The target is the PAZ domain of Aubergine from Drosophila melanogaster: TLYNILSDAIRDSDDYQSTFKRAVMGMVILTDYNNKTYRIDDVDFQSTPLCKFKTNDGEISYVDYYKKRYNIIIRDLKQPLVMSRPTDKNIRGGNDQAIMIIPELARATG

The starting design is a 94-residue minibinder: QSYEELVDNKFKVLDQDVKNTKENSKSFKKFEREQKALKKELKKNEGASPSFYKALRKKARNLKKEFKAEGDMMLVFMANDLIDIIVDIEDAQQ

Co-folded model of the target and the binder:
């Protein structure tokens, strides 16, 4: 998983952020919970699964979102998030939303 | 696989997510109703024209716009998944 790559970078490097970003940029990953693939376009080291976004019922973190929507428990609350921009196909259809992906939930393809 | 199986397969994850979310908000209930209606329309219209799919995508985009204006990002994400499903089904018919 991308989490293994992050863990390796932390263990093996003084500058794990550069090492991790260099390892995952442009990688195509699979998220099993929604059966989708994404290309990694950025890493956001300022964001963690504890970051919140607004809902009808107030603010919800990514931790709470994945539990509520997919019944998934995120274990490492300090990992950075990775970002994927919409594809041309997504944009053509009307989905222009960049998404944040949790490395713990992402598998490298290929 | 049959066309009905194709549609069911494309909606499988979103259908399960809606069941798992267990929310009673007016906006969530609206999404659930509209998603179910869109799925039925898709199942009834094998081999539909591009304008049919454009109309369904417009309905899903209008839901997204409403949820975005309300600031409900979970429903925005779910509406985007619905949009992507419509595109995937359209592409599978070409």
């Amino acid at each position: 998983t991308l989490y293994n790559i992050l863990s390796d970078a932390i263990r093996d490097s003084d500058d794990y952020q550069s090492t991790f970003k260099r390892a995952v940029m442009g990688m195509v990953i699979l998220t099993d919970y929604n059966n989708k693939t994404y290309r990694i376009d950025d890493v956001d080291f300022q964001s963690t699964p504890l970051c919140k976004f607004k809902t009808n019922d107030g603010e919800i973190s990514y931790v709470d979102y994945y539990k509520k929507r997919y019944n998934i428990i995120i274990r490492d609350l300090k990992q950075p998030l990775v970002m994927s921009r919409p594809t041309d196909k997504n944009i053509r259809g009307g989905n222009d939303q960049a998404i944040m992906i949790i490395p713990e939930l992402a598998r490298a393809t290929g | 696989q049959s066309y009905e199986e194709l549609v069911d397969n494309k909606f499988k994850v979103l259908d399960q997510d809606v069941k798992n979310t267990k929310e009673n908000s007016k906006s969530f209930k609206k999404f659930e109703r509209e998603q179910k209606a869109l799925k039925k329309e898709l199942k009834k219209n094998e081999g539909a024209s591009p304008s049919f799919y454009k109309a369904l995508r417009k309905k899903a985009r209008n839901l997204k716009k409403e949820f975005k204006a309300e600031g409900d990002m979970m429903l925005v994400f779910m509406a985007n998944d619905l949009i992507d499903i419509i595109v995937d089904i359209e592409d599978a018919q070409q």

The site on the target includes a helical patch bearing Tyr65, Lys68, Arg69 and Tyr70, strand residues Lys36, Phe53 and Lys54, and the loop around Asn56. It extends to a helix and loop running from Lys89 to Gln97. The binder meets it mainly with helix 4, joined by helices 1 and 3. All structures and binding effects here are computed, from a model's assessment of the predicted interface, and none is measured.

## Met78Leu

The first mutant changes binder methionine 78, which rests against target Arg69, to leucine. Predicted affinity is about the same, and the starting design remains the parent, the best design so far and the base for the next edit. Leucine also lies against Arg69, so another nonpolar side chain of similar size seems able to do the job.

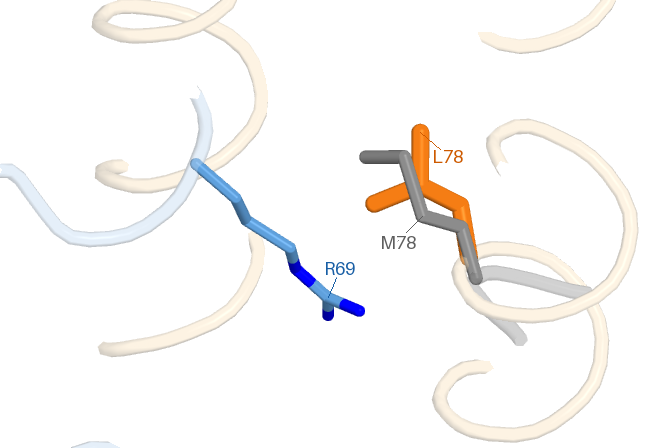
Methionine 78 to leucine beside target Arg69, with the old side chain gray, the new one orange and target residues blue. These views use one predicted model apiece and draw its polar contacts as dashes; only those that persist from model to model count as bonds in the text.

## Asn20Ile

Asparagine 20 in binder helix 1, which only grazes target Lys68 and Arg69, goes to isoleucine. The mutant is predicted to bind more weakly and is dropped. The model cannot place it reliably, and the faint original contacts do not explain the loss.

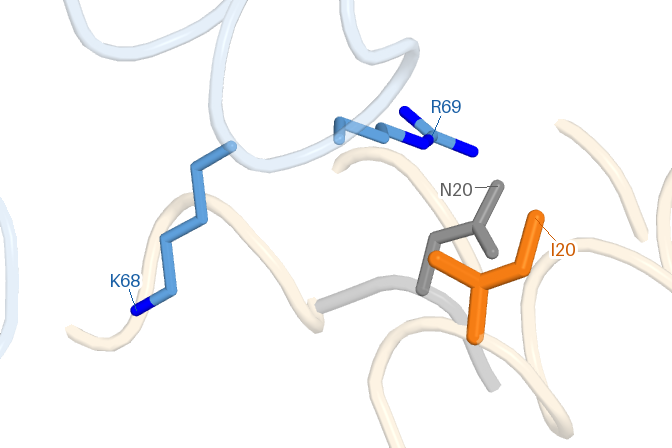
Asparagine 20 to isoleucine, with target Lys68 and Arg69.

## Asp17Tyr

Binder aspartate 17 touches target Tyr70 and forms a salt bridge with Arg69. Changing it to tyrosine leaves predicted affinity essentially level, so the parent stays. The ring lies against target Lys68 and Arg69, and this packing may offset the lost charge pair.

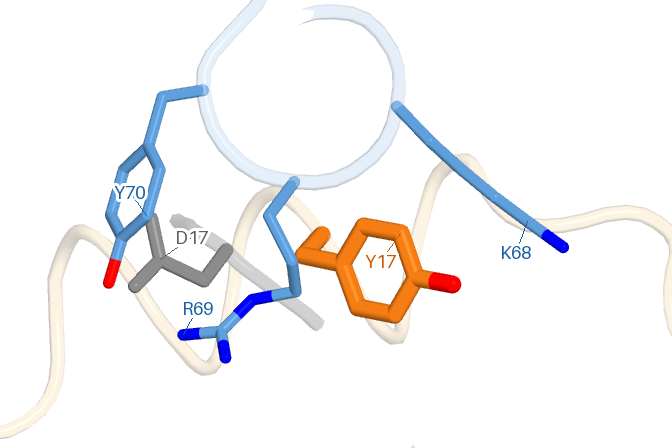
Aspartate 17 to tyrosine, with target Lys68, Arg69 and Tyr70.

## Arg57Lys

In binder helix 3, arginine 57 sits against target Gly93 and is changed to lysine. Predicted affinity decreases sharply, and the edit is discarded. No dependable bound structure emerges. Since the charge is preserved, arginine's reach or its flat guanidinium group may be what counts.

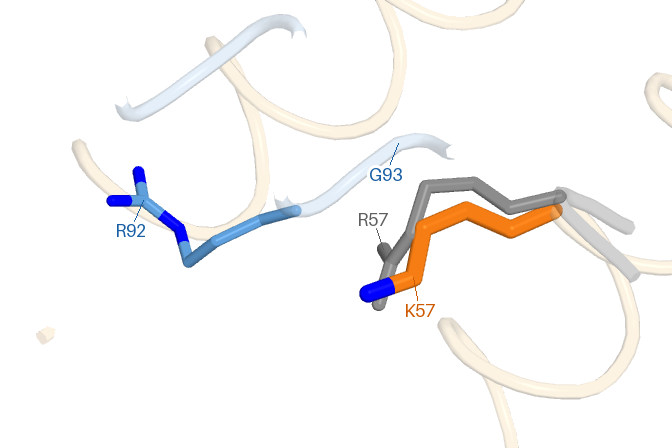
Arginine 57 to lysine, with target Arg92 and Gly93.

## Glu23Asp

This edit shortens glutamate 23 to aspartate in a binder loop, where the glutamate pairs with target Lys68 but also lies near the like-charged Asp57. The mutant is predicted to bind about as tightly as the parent, which is retained. Aspartate loses the salt bridge and stays near Asp57, while a new contact between binder Ser25 and target Asn56 may compensate.

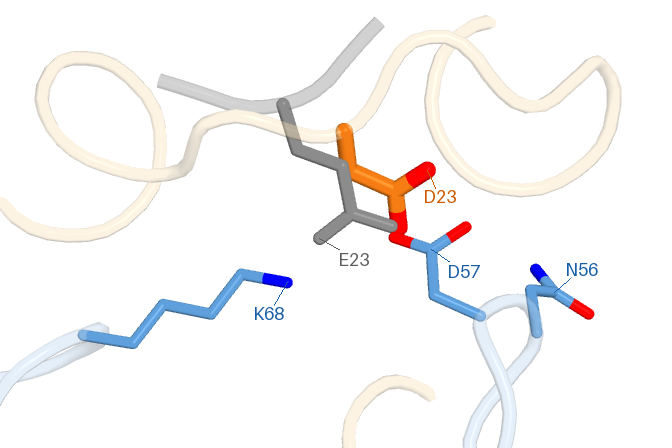
Glutamate 23 to aspartate, with target Asn56, Asp57 and Lys68.

## Asp84Ser

Aspartate 84 in binder helix 4 makes a salt bridge with target Lys36 and hydrogen bonds with Asn90 and Asn95. When it goes to serine, predicted affinity decreases, and the parent stands. The mutant's placement is uncertain, but a short, neutral serine probably cannot maintain that polar network.

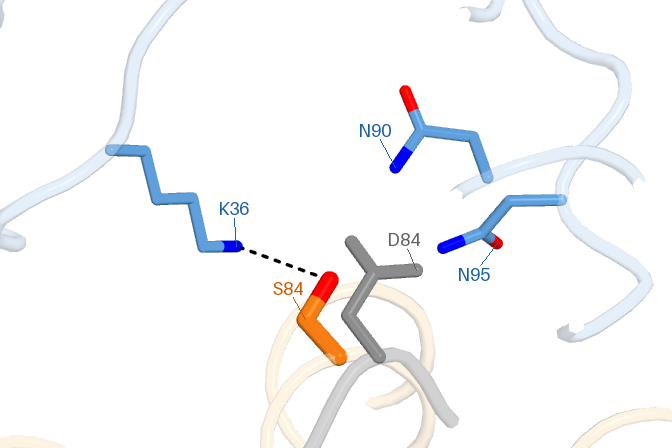
Aspartate 84 to serine, with target Lys36, Asn90 and Asn95.

## Asn20Trp

Binder asparagine 20, at the fringe of target Lys68 and Arg69, now goes to tryptophan. This mutant is predicted to bind more tightly and becomes the parent. Tryptophan hydrogen-bonds to the target backbone at Lys67 and Lys68 and leans on Arg69 and Asn71. In this background, the gain plausibly comes from combining reach with a hydrogen-bond donor, which isoleucine cannot do.

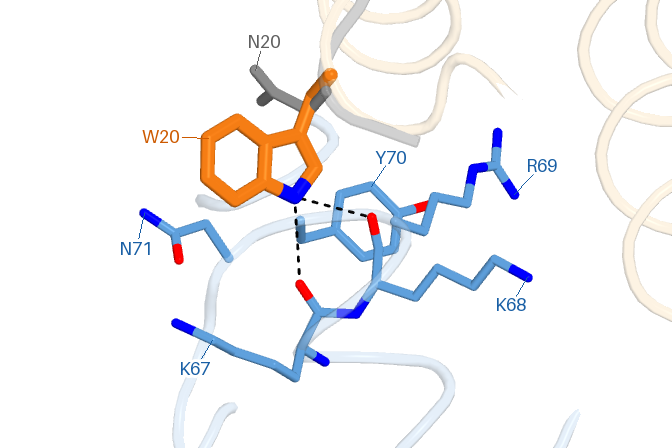
Asparagine 20 to tryptophan, with target Lys67 through Asn71.

## Asp17Ser and Glu32Asp

Two binder edits come together: aspartate 17 to serine and glutamate 32 to aspartate. Asp17 pairs with target Arg69 and touches Tyr70, whereas Glu32, in helix 2, has no lasting contact with the target. Predicted affinity increases greatly, and both edits enter the parent.

Ser17 hydrogen-bonds to Arg69 and still touches Tyr70, while Asp32 remains unengaged. That makes serine the likelier contributor, but neither edit is tested alone.

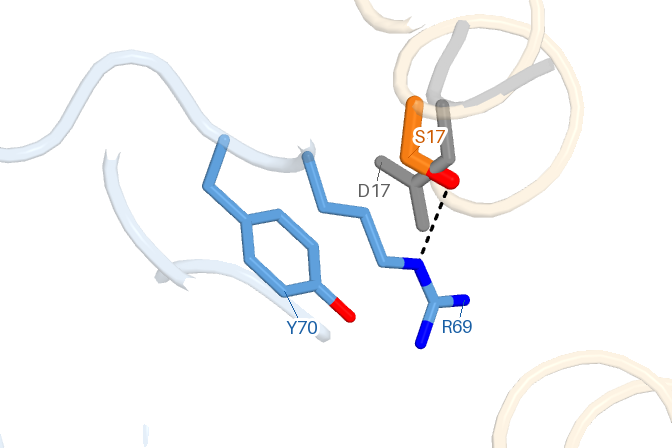
Aspartate 17 to serine, with target Arg69 and Tyr70.

## Trp20Asn

Binder tryptophan 20 now bonds to the backbone of target Lys67 and covers Arg69, Tyr70 and Asn71. The edit returns it to asparagine. Predicted affinity increases, making this mutant the parent.

Asparagine, once marginal, now contacts target Arg69 and hydrogen-bonds to its backbone, and binder Met74 also reaches Arg69. The preference at position 20 has thus reversed, perhaps because Ser17, a helical turn away, changes how the helix settles on the target.

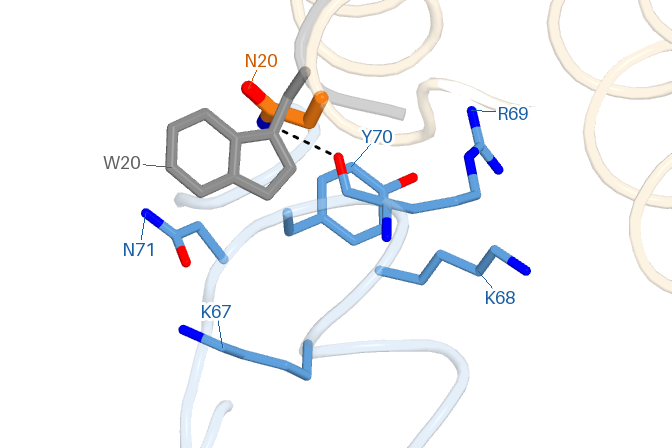
Tryptophan 20 to asparagine, with target Lys67 through Asn71.

## Met78Glu

Changing binder methionine 78 to glutamate puts an acid where a nonpolar chain meets target Arg69. The mutant is predicted to bind much more weakly and is set aside. Glutamate does form a salt bridge with Arg69, but this may not repay the cost of stripping water from a carboxylate, especially near binder Asp81.

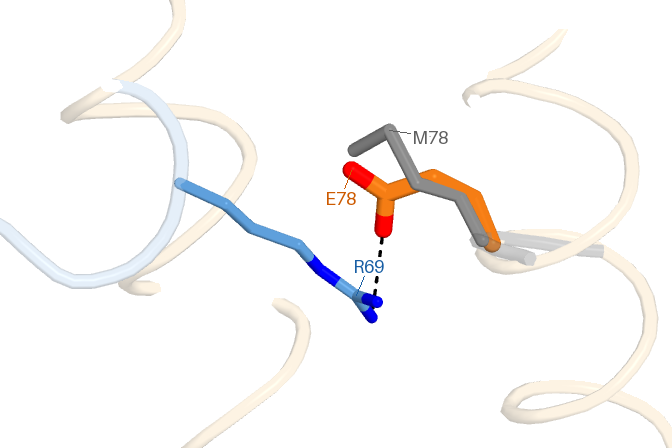
Methionine 78 to glutamate, with target Arg69.

## Lys64Ser

Lysine 64 in binder helix 3 hydrogen-bonds to target Asn95 and the backbone of Gly94. With the edit to serine, the design is predicted to bind more tightly and takes over as parent.

Serine itself makes no persistent target contact. Elsewhere, binder Phe77 gains target Gln97 and binder Ile83 shifts from target Gly93 to Gly94, though binder Asp88 loses its salt bridge to Lys89. Removing the long lysine may let helix 4 fit this loop better.

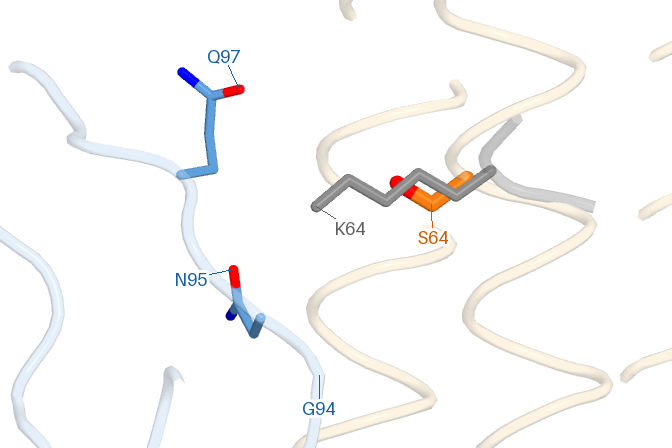
Lysine 64 to serine, with target Gly94, Asn95 and Gln97.

## Gly71Asp

Glycine 71, in a binder loop that skims target Lys54, Thr55 and Asn56, goes to aspartate. Predicted affinity hardly moves, and the parent is kept. A salt bridge to Lys54 appears, but binder Glu70 and Asp72 lose hydrogen bonds to Asn56, which may cancel the benefit.

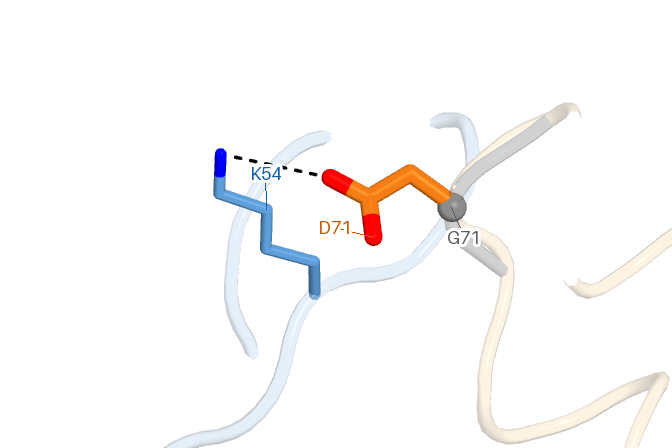
Glycine 71 to aspartate, with target Lys54.

## Asn80Thr

This mutant takes binder asparagine 80, a hydrogen-bond partner of target Asn95, to threonine. With no appreciable change in predicted affinity, the edit is not carried forward. Threonine loses the bond but nestles against target Asn95 and Gln97, apparently an even trade.

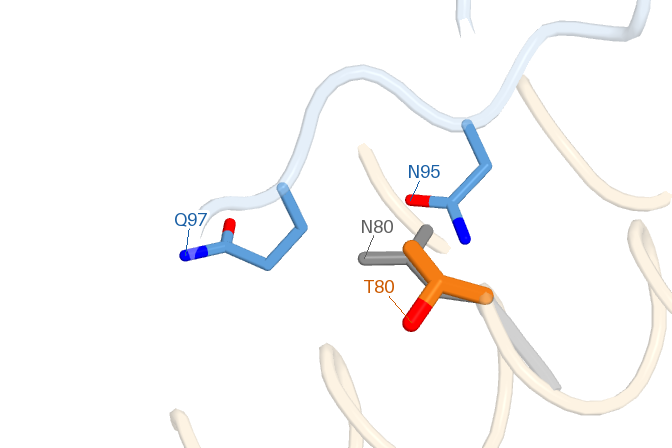
Asparagine 80 to threonine, with target Asn95 and Gln97.

## Ser17Glu and Thr21Trp

The binder edits are serine 17 to glutamate and threonine 21 to tryptophan. The serine hydrogen-bonds to target Arg69, and the threonine touches target Lys68. Predicted affinity decreases steeply, so neither edit is kept.

Glu17 pairs with Arg69 and hydrogen-bonds to target Tyr70, while Trp21 lies across Lys68 and Arg69. However, binder Asn20 loses its packing against Arg69, and binder Glu23 its salt bridge to Lys68. The larger side chains may displace their neighbours, though their separate effects are unknown.

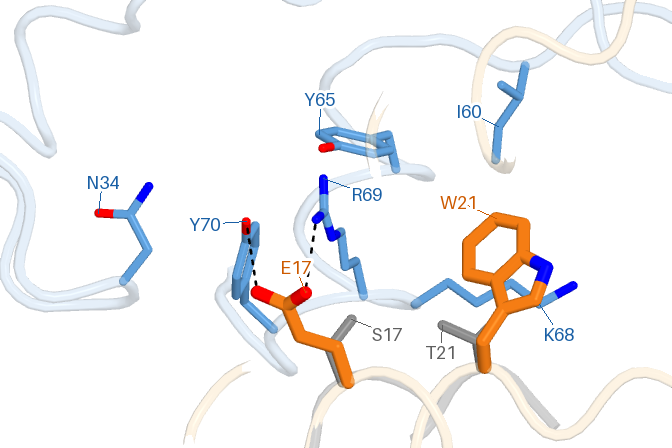
Serine 17 to glutamate and threonine 21 to tryptophan, with target residues including Lys68, Arg69 and Tyr70.

## Asn20Met and Met73Val

Binder asparagine 20, bonded to the backbone of target Arg69, goes to methionine. Alongside it, binder methionine 73, which touches target Phe53 and shares a backbone hydrogen bond with Lys54, goes to valine. The mutant is predicted to bind more weakly, leaving the parent in place.

Met20 contacts target Arg69 and Asn71 without the hydrogen bond, and Val73 keeps both of its predecessor's interactions. Binder Met74 loses target Lys68 and Arg69. The missing bond or the thinner packing could be responsible, and neither edit can be singled out.

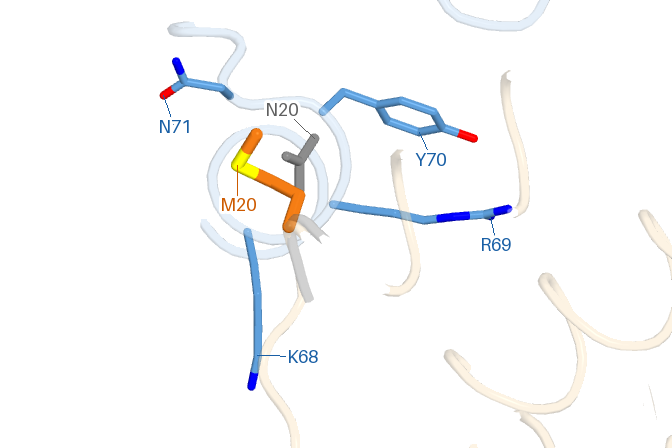
Asparagine 20 to methionine, with target Lys68 through Asn71.

## Met78Arg

Binder methionine 78, still against target Arg69, is changed to arginine. A large decrease in predicted affinity follows, and the mutant is dropped. There is no trustworthy pose to inspect, though repulsion from Arg69 is plausible. Taken with leucine and glutamate, this suggests a position that accepts nonpolar side chains and resists either charge.

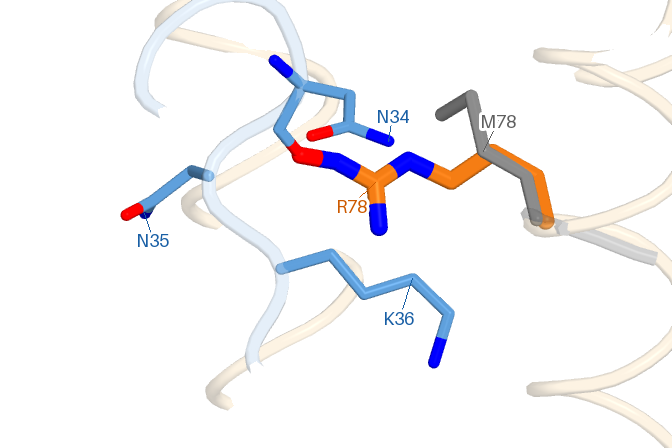
Methionine 78 to arginine, with the old binder overlaid on the new pose and target Asn34, Asn35 and Lys36 drawn.

## Met74Val

Methionine 74 in binder helix 4 spans target Tyr65, Lys68 and Arg69, and the edit takes it to valine. This design is predicted to bind more weakly and is not adopted. Valine reaches only Tyr65, probably because it is too short to cover the whole patch.

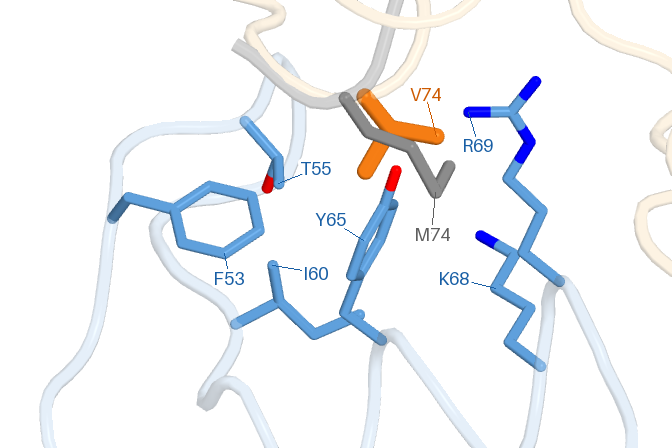
Methionine 74 to valine, with target residues including Tyr65, Lys68 and Arg69.

## The resulting design

The best design overall is the parent established by lysine 64 to serine: QSYEELVDNKFKVLDQSVKNTKENSKSFKKFDREQKALKKELKKNEGASPSFYKALRKKARNLSKEFKAEGDMMLVFMANDLIDIIVDIEDAQQ

It also carries aspartate 17 to serine and glutamate 32 to aspartate, with position 20 back at asparagine. It is predicted to bind much more tightly than the start, and its interface is modelled with confidence.

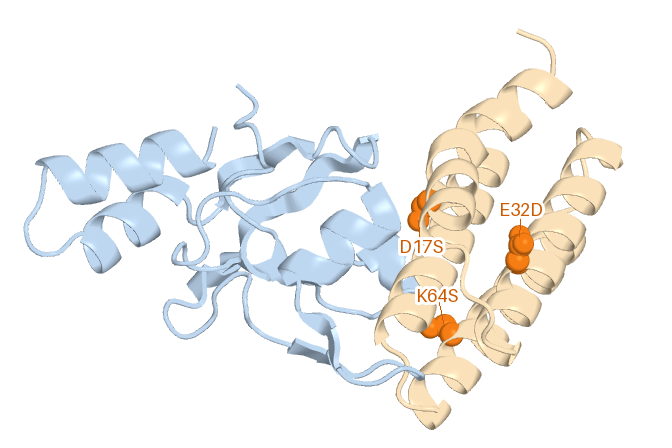
The final complex, with the target pale blue, the binder pale orange and side chains that differ from the start as orange spheres.

## What this target wants

The predictions favor a nonpolar face on binder helix 4, where Met73, Met74, Phe77 and Met78 cover target Phe53, Tyr65, Lys68 and Arg69. Position 74 appears to need reach, and position 78 takes methionine or leucine. Further along, acids meet the target's basic residues: binder Asp81 pairs with Lys36 and Arg69, Asp84 with Lys36, and Asp91 with Lys89. Of these acids, only Asp84 is tested.

On binder helix 3, the predictions favor arginine at 57 and serine over lysine at 64. On helix 1, the best combination has small polar residues, Ser17 and Asn20, hydrogen-bonding to target Arg69. Tryptophan at 20 helps only in the earlier background.

The binder edits to avoid, by these predictions, are a charge at 78, valine at 74, serine at 84, lysine at 57, isoleucine at 20, and the pairs Glu17 with Trp21 and Met20 with Val73. Although the site is rich in lysine and arginine, none of the mutants that add a salt bridge from position 17, 71 or 78 increases predicted affinity.